The starting design was a helical minibinder of 68 residues that sat against a TetR/AcrR family transcriptional regulator from Streptomycetaceae, mainly through its third helix. All structures and binding outcomes described here were computed, not measured.

Target sequence: MENAIFEATIDQLTSGGYARLTMEGVAGAARTGKAALYRRWASKDELVIDALDATLPRPYDTPDLGSADLELRQLIELFMGAMNSPTGAAIQTLMGEIDHERAEVFKDFIGQRVIEPTKETILAILRRGADRGDVRPGAATALVADVVPAMLLYQVKICGRENMGPDFGARLLDEVLRPLIRA

Starting binder sequence: SLSDAFGLSDEDFEAMLKIAQKLRDIYKNSDDPEVKRKALAQAASIFYHAYFKGGDGIEEIERDVDDN

Backbone model:
Amino acid sequence: MENAIFEATIDQLTSGGYARLTMEGVAGAARTGKAALYRRWASKDELVIDALDATLPRPYDTPDLGSADLELRQLIELFMGAMNSPTGAAIQTLMGEIDHERAEVFKDFIGQRVIEPTKETILAILRRGADRGDVRPGAATALVADVVPAMLLYQVKICGRENMGPDFGARLLDEVLRPLIRA
Amino acid sequence: SLSDAFGLSDEDFEAMLKIAQKLRDIYKNSDDPEVKRKALAQAASIFYHAYFKGGDGIEEIERDVDDN
Repeated sequence: MENAIFEATIDQLTSGGYARLTMEGVAGAARTGKAALYRRWASKDELVIDALDATLPRPYDTPDLGSADLELRQLIELFMGAMNSPTGAAIQTLMGEIDHERAEVFKDFIGQRVIEPTKETILAILRRGADRGDVRPGAATALVADVVPAMLLYQVKICGRENMGPDFGARLLDEVLRPLIRA
Repeated sequence: SLSDAFGLSDEDFEAMLKIAQKLRDIYKNSDDPEVKRKALAQAASIFYHAYFKGGDGIEEIERDVDDN
């Protein structure tokens, strides 16, 4: 069953990394044959992409809570929670492990399936807040929406995931975003 | 190295650093809070654009900074 195959793929990524992941190892853990996997996926890259795509949470549909502060807080909490999920951990392992030559396919996937939908949601929140008057008009831009993924990328790639701290999301909102967006 | 972490050539990494220096100068030399806020957001955004778009992303931010 595909669920067992995808779960095995995510588990092996998070425990052993991308380099140690094999189609044979996934087939064994999922109690299926290697030939069955190769009928569906031509390579481990294709399998990994499908496993990530199938297990990622749905895009956020943040309701109007009356203020961008509340809406961004909810979004950031949900995103930070997703980063701590098995799928989120697998994505972070891939981002840290994959060399430049192999990175293009996974970067494109992460950009299109995780980053761009999140930026669209942030921009919608900012625009709604500007219309209400709780966000300054100049803050409802794609540039300001970039700050969230940019700061997360900086923490993960440069500072180290382990140095982020449990309150990073709240500090990002309170110390960085709110000063940028406050009316 | 930071260039290797982002998958950037030495030339693209050097271009990113020049934009960062320009943004620092804009931030330090302006008394306008809106200009300062924009420069900070551009500085944060360069990491995102460099990581996902490489040299093309750096050029996008450079053009945006030049339009300040």

One end of that helix lay near the target's Arg136 and Leu180, its middle crossed the target's Leu143 and Asp146, and the binder's Phe47, Tyr48, Tyr51 and Phe52 covered a largely nonpolar surface beyond. The binder's first helix reached the target's Ile158. Each mutant was made from, and compared with, the best design so far.

The first mutant, E34L, replaced a binder glutamate that formed a salt bridge with the target's Arg136. Predicted affinity was maintained. Leucine still rested against the arginine, so nonpolar contact may have offset the lost charge pair. Glu34 was retained.

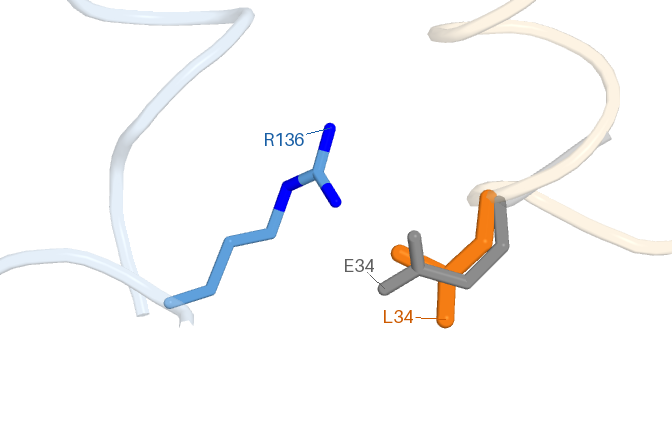
E34L beside the target's Arg136, with the old side chain gray, the new one orange and target residues blue. Throughout, dashed lines are the polar contacts of just the one model drawn; the discussion ignores those that don't recur across predictions.

A5I+Y48A changed the binder's Ala5, which grazed the target's Lys157, and Tyr48, which lay against the target's Ile115, Pro149 and Ala150 and hydrogen-bonded to Glu116. Affinity was expected to decrease, and the pair was dropped. No reliable binding arrangement emerged. Removing the large ring probably left a gap, although the substitutions were not separated here.

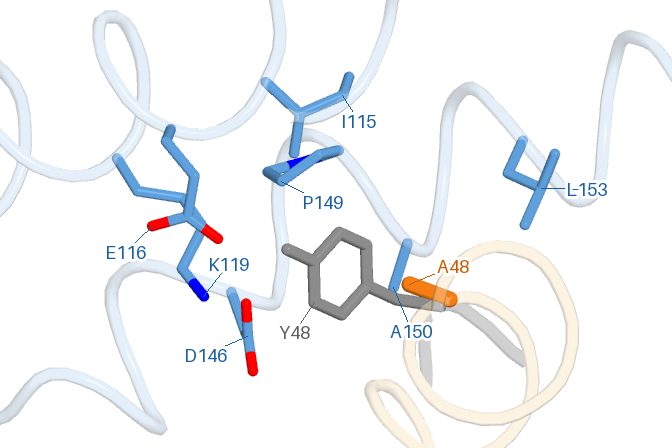
Y48A among target residues including Ile115, Glu116, Pro149 and Ala150.

Y48M replaced the same tyrosine on its own. The model suggested higher affinity, and this became the best design so far. Methionine gave up Ile115 and the Glu116 hydrogen bond, but fitted against the target's Asp146, Pro149, Ala150 and Leu153. A flexible nonpolar chain apparently suited this hollow better than a rigid ring.

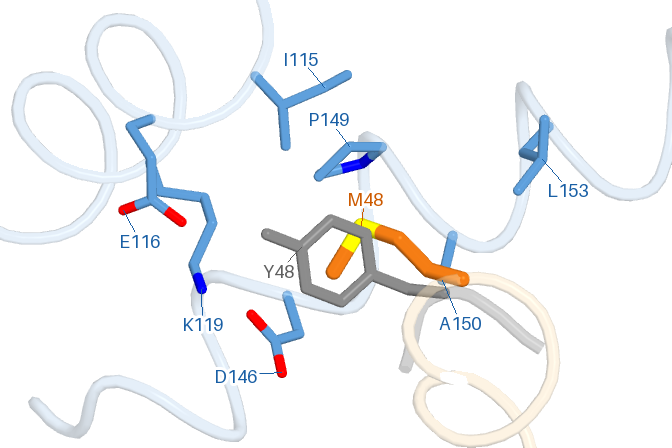
Y48M with the target's Ile115, Glu116, Asp146, Pro149, Ala150 and Leu153.

L2M altered a binder leucine that by now only brushed the target's Ile158. Computed affinity held steady, and Leu2 stayed. Methionine made no lasting contact, suggesting that this peripheral position contributed little.

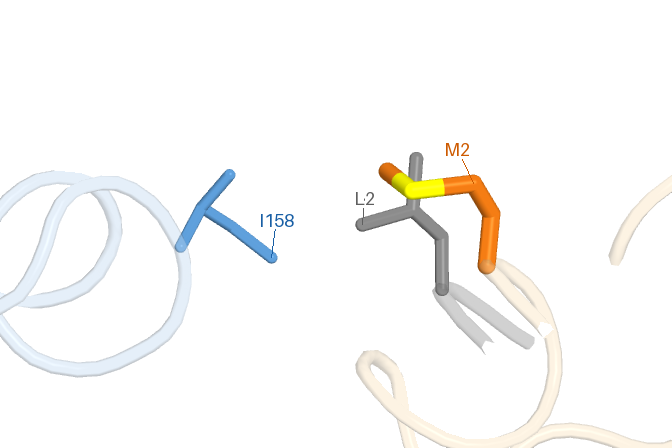
L2M near the target's Ile158.

Y51F+F52W changed neighbouring binder rings. Tyr51 touched the target's Met95, Lys107, Leu153 and Lys157, with a backbone hydrogen bond to Lys107, while Phe52 touched Lys107, Ile110, Gly111 and Ile115. Affinity was predicted to fall, and the mutant was discarded. Both new rings kept those contacts, but the binder's Met48 lost the target's Asp146. Tryptophan's bulk or the missing hydroxyl could have been responsible; the contacts did not distinguish them.

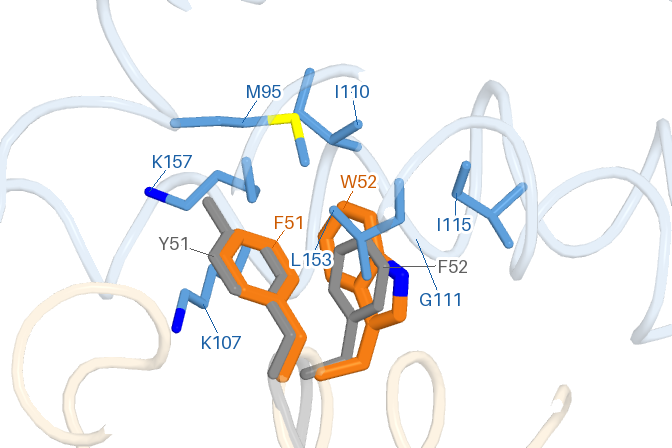
Y51F+F52W with target residues including Met95, Lys107, Ile115 and Leu153.

F47K+F52L replaced the binder's Phe47, which rested on the target's Tyr154, together with Phe52. The model put affinity far lower, and neither substitution was kept. The binder could no longer be placed with confidence. Burying lysine's charge on a nonpolar surface would plausibly be costly, but the leucine may have shared the blame.

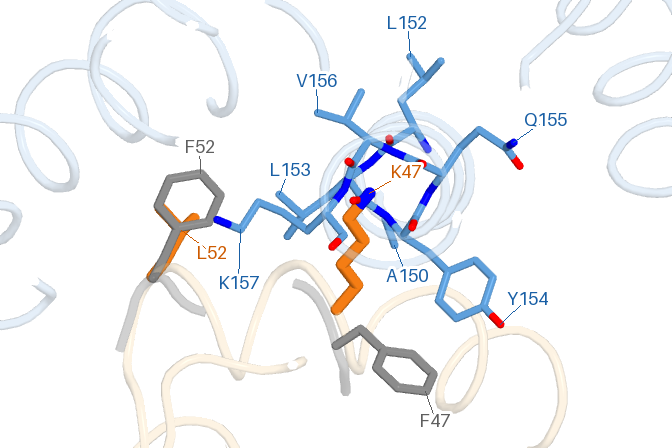
F47K+F52L laid onto the earlier design's pose, near the target's Ala150, Leu153, Tyr154 and Lys157.

F52M changed only the phenylalanine lying on the target's Lys107, Ile110, Gly111 and Ile115. Predicted affinity improved, and the substitution was carried forward with Y48M. Methionine exchanged Gly111 for Leu153, and the binder's Phe47 gained the target's Leu153, Lys157 and Ile158. The binder's Ser45 lost its hydrogen bond to the target's Asp146, and Tyr51 lost the target's Met95. The pliable side chain may have let the helix settle into better nonpolar packing.

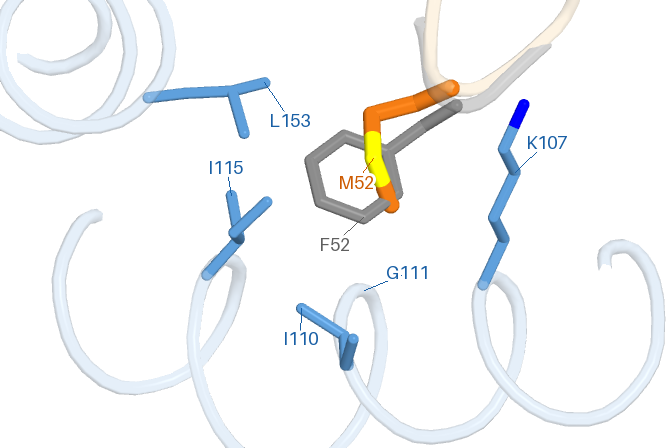
F52M with the target's Lys107, Ile110, Gly111, Ile115 and Leu153.

A44L+S45V enlarged the binder's Ala44, which touched the target's Val147, and Ser45, which lay against Asp146. Affinity was expected to increase, and both joined the best design so far. Leu44 reached the target's Met151, while Val45 spanned Leu143, Asp146, Val147 and Ala150. Together they probably filled space that the smaller residues had left open, though their separate shares were unknown.

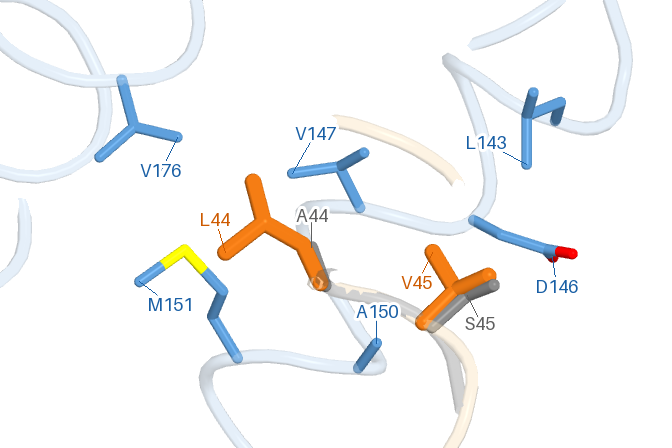
A44L+S45V with the target's Leu143, Asp146, Val147, Ala150, Met151 and Val176.

A5I, now alone, replaced the binder alanine skimming the target's Lys157 and Ile158. The model left affinity where it was, so Ala5 remained. Isoleucine made the same faint contacts. Its tolerance here pointed to Y48A as the likelier cause of the earlier paired loss.

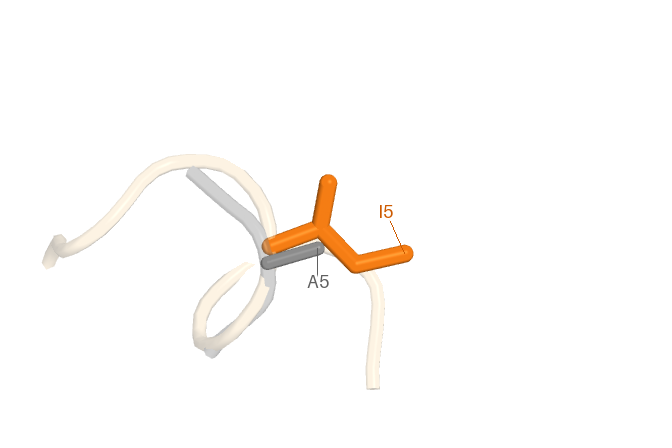
A5I, with no target residue close enough to be drawn.

M48N put a shorter, polar side chain in place of the binder methionine, which now touched the target's Ile115, Asp146, Pro149, Ala150 and Leu153. Computed affinity worsened, and Met48 was kept. Asparagine reached only Ala150 and Leu153, and the binder's His49 lost its hydrogen bond to the target's Asp146. The site appeared to need both length and nonpolar character.

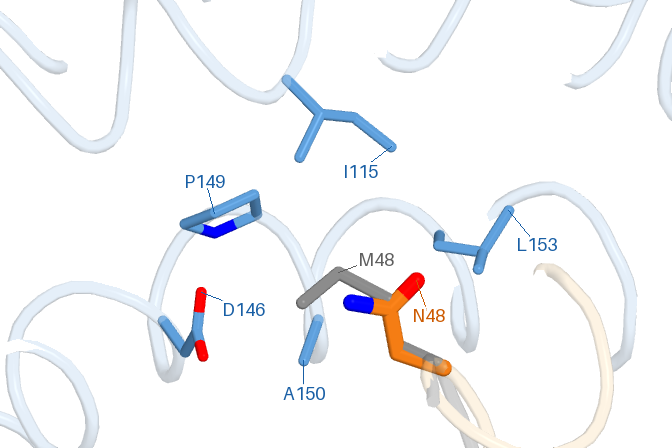
M48N with the target's Ile115, Asp146, Pro149, Ala150 and Leu153.

K28E reversed a charge in the binder's second helix, where the lysine had no stable target contact. Affinity was predicted to stay put, and the substitution was not adopted. Glutamate also made none, presumably leaving the charge too remote to matter.

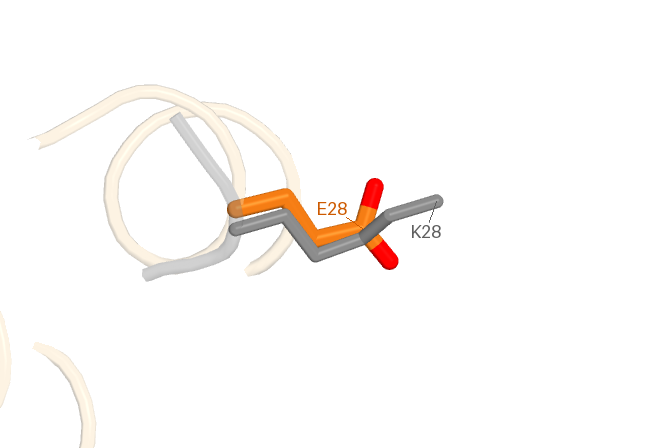
K28E, with no target residue within drawing range.

V35I lengthened a valine in the binder's third helix that did not engage the target. The model suggested essentially unchanged affinity, and Val35 stayed. The extra carbon brought no contact, which probably explained the indifference.

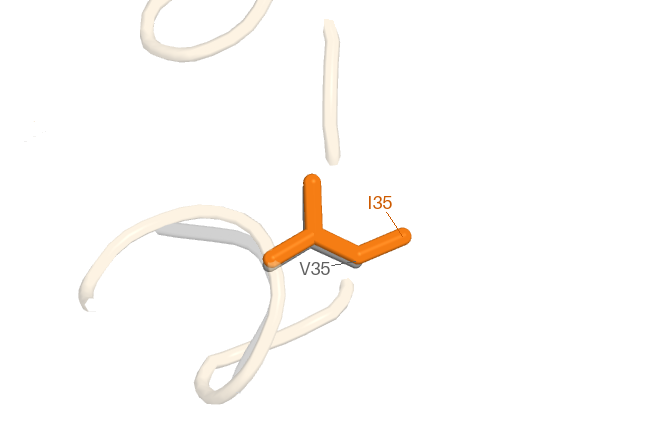
V35I, shown without target residues because none lay near enough.

V45A trimmed the binder valine covering the target's Leu143, Asp146, Val147 and Ala150. Predicted affinity declined, so Val45 was retained. Alanine touched only Asp146, and a new contact between the binder's Leu44 and the target's Val147 evidently did not compensate. This supported a packing role for the valine itself.

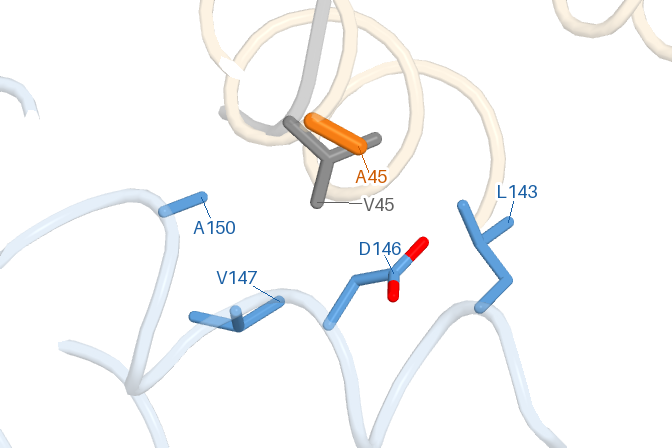
V45A with the target's Leu143, Asp146, Val147 and Ala150.

M16Y replaced a methionine in the binder's second helix that had no persistent target contact. Affinity was expected to drop, and the mutant was set aside. Tyrosine did not engage the target either, yet the binder's His49 lost its hydrogen bond to the target's Asp146. The ring may have disturbed the binder's own packing, but the contacts gave no direct explanation.

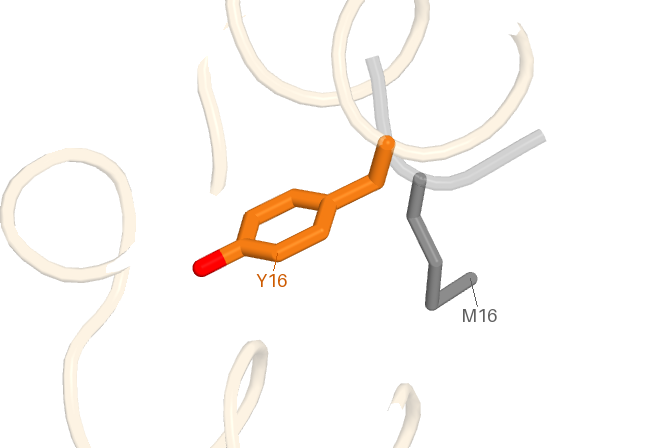
M16Y, with no target residue near enough to appear.

I46L changed a binder isoleucine that sat among interface residues without steadily touching the target. Modelled affinity was about the same, and Ile46 remained. Leucine, of equal size and similar chemistry, likewise stayed clear of the target.

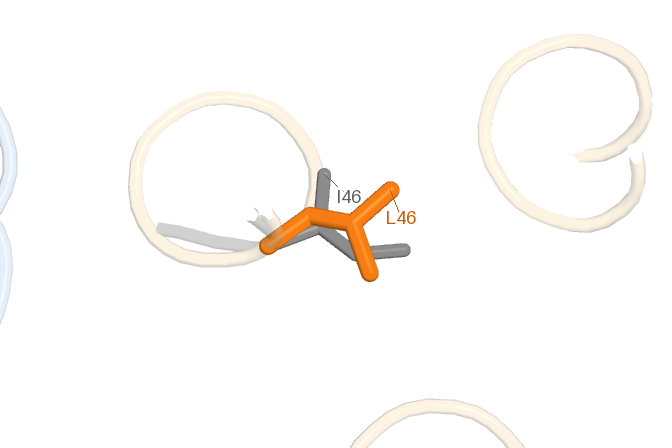
I46L, with no target residue close enough to show.

G55P replaced a glycine in the binder's fourth helix, also without a stable target contact. Predicted affinity was maintained, and Gly55 was kept. Proline added no contact, and its backbone constraint was apparently tolerated.

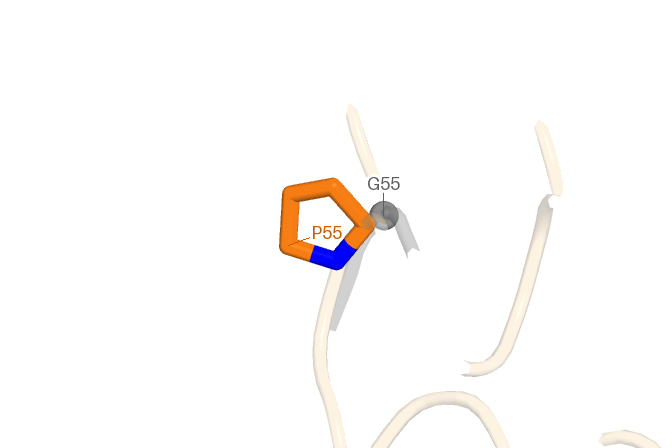
G55P, with no target residue in range of the close-up.

R37K altered a binder arginine that lay against the target's Leu180 and the like-charged Arg136. Affinity was expected to hold, and Arg37 stayed. Lysine preserved both the packing and the positive charge, so any repulsion probably persisted.

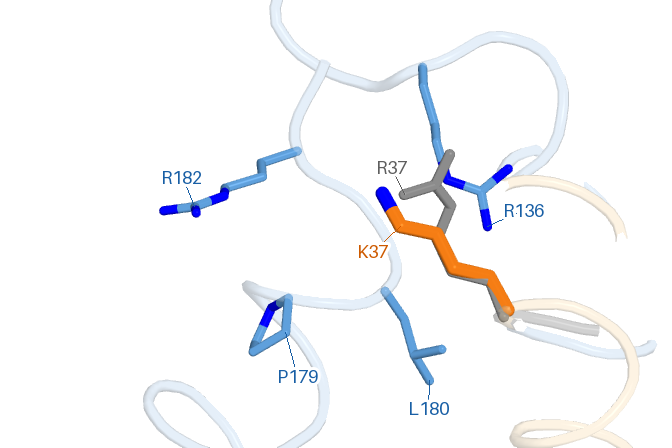
R37K with the target's Arg136, Pro179, Leu180 and Arg182.

The best design overall carried A44L+S45V+Y48M+F52M. It was predicted to bind far better than the starting design, with a confidently modelled interface.

Final binder sequence: SLSDAFGLSDEDFEAMLKIAQKLRDIYKNSDDPEVKRKALAQALVIFMHAYMKGGDGIEEIERDVDDN

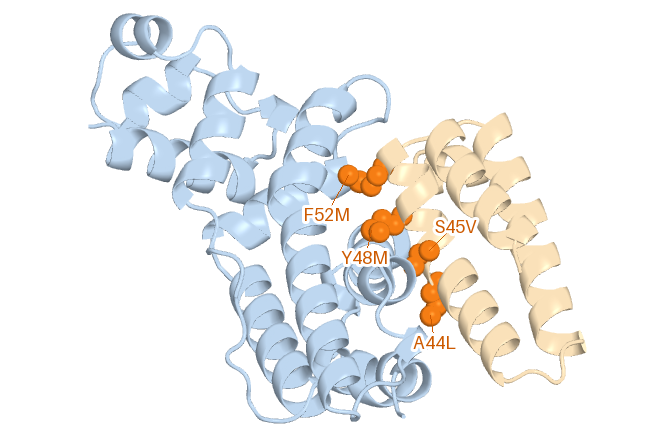
The whole final complex, with the target pale blue, the binder pale orange and side chains that differ from the start as orange spheres.

For this target, the predictions favored a helix with closely fitting nonpolar side chains. Methionine suited binder position 48, against the target's Pro149, Ala150 and Leu153, and position 52, against Lys107, Ile115 and Leu153. Valine at 45 covered the patch around the target's Leu143 and Val147, and leucine at 44, introduced only alongside it, reached Met151. The binder's Phe47 and Tyr51 supplied aromatic packing near the target's Leu153 and Lys157, while its His49 hydrogen-bonded to the target's Asp146, a bond lost in some mutants with lower predicted affinity.

The predictions argued against alanine at binder position 45, a short polar residue at 48 and tyrosine at 16. Alanine at 48, lysine at 47, phenylalanine at 51, and tryptophan or leucine at 52 were suspect, but appeared only in pairs. The other substitutions at the rim or away from the interface made little predicted difference.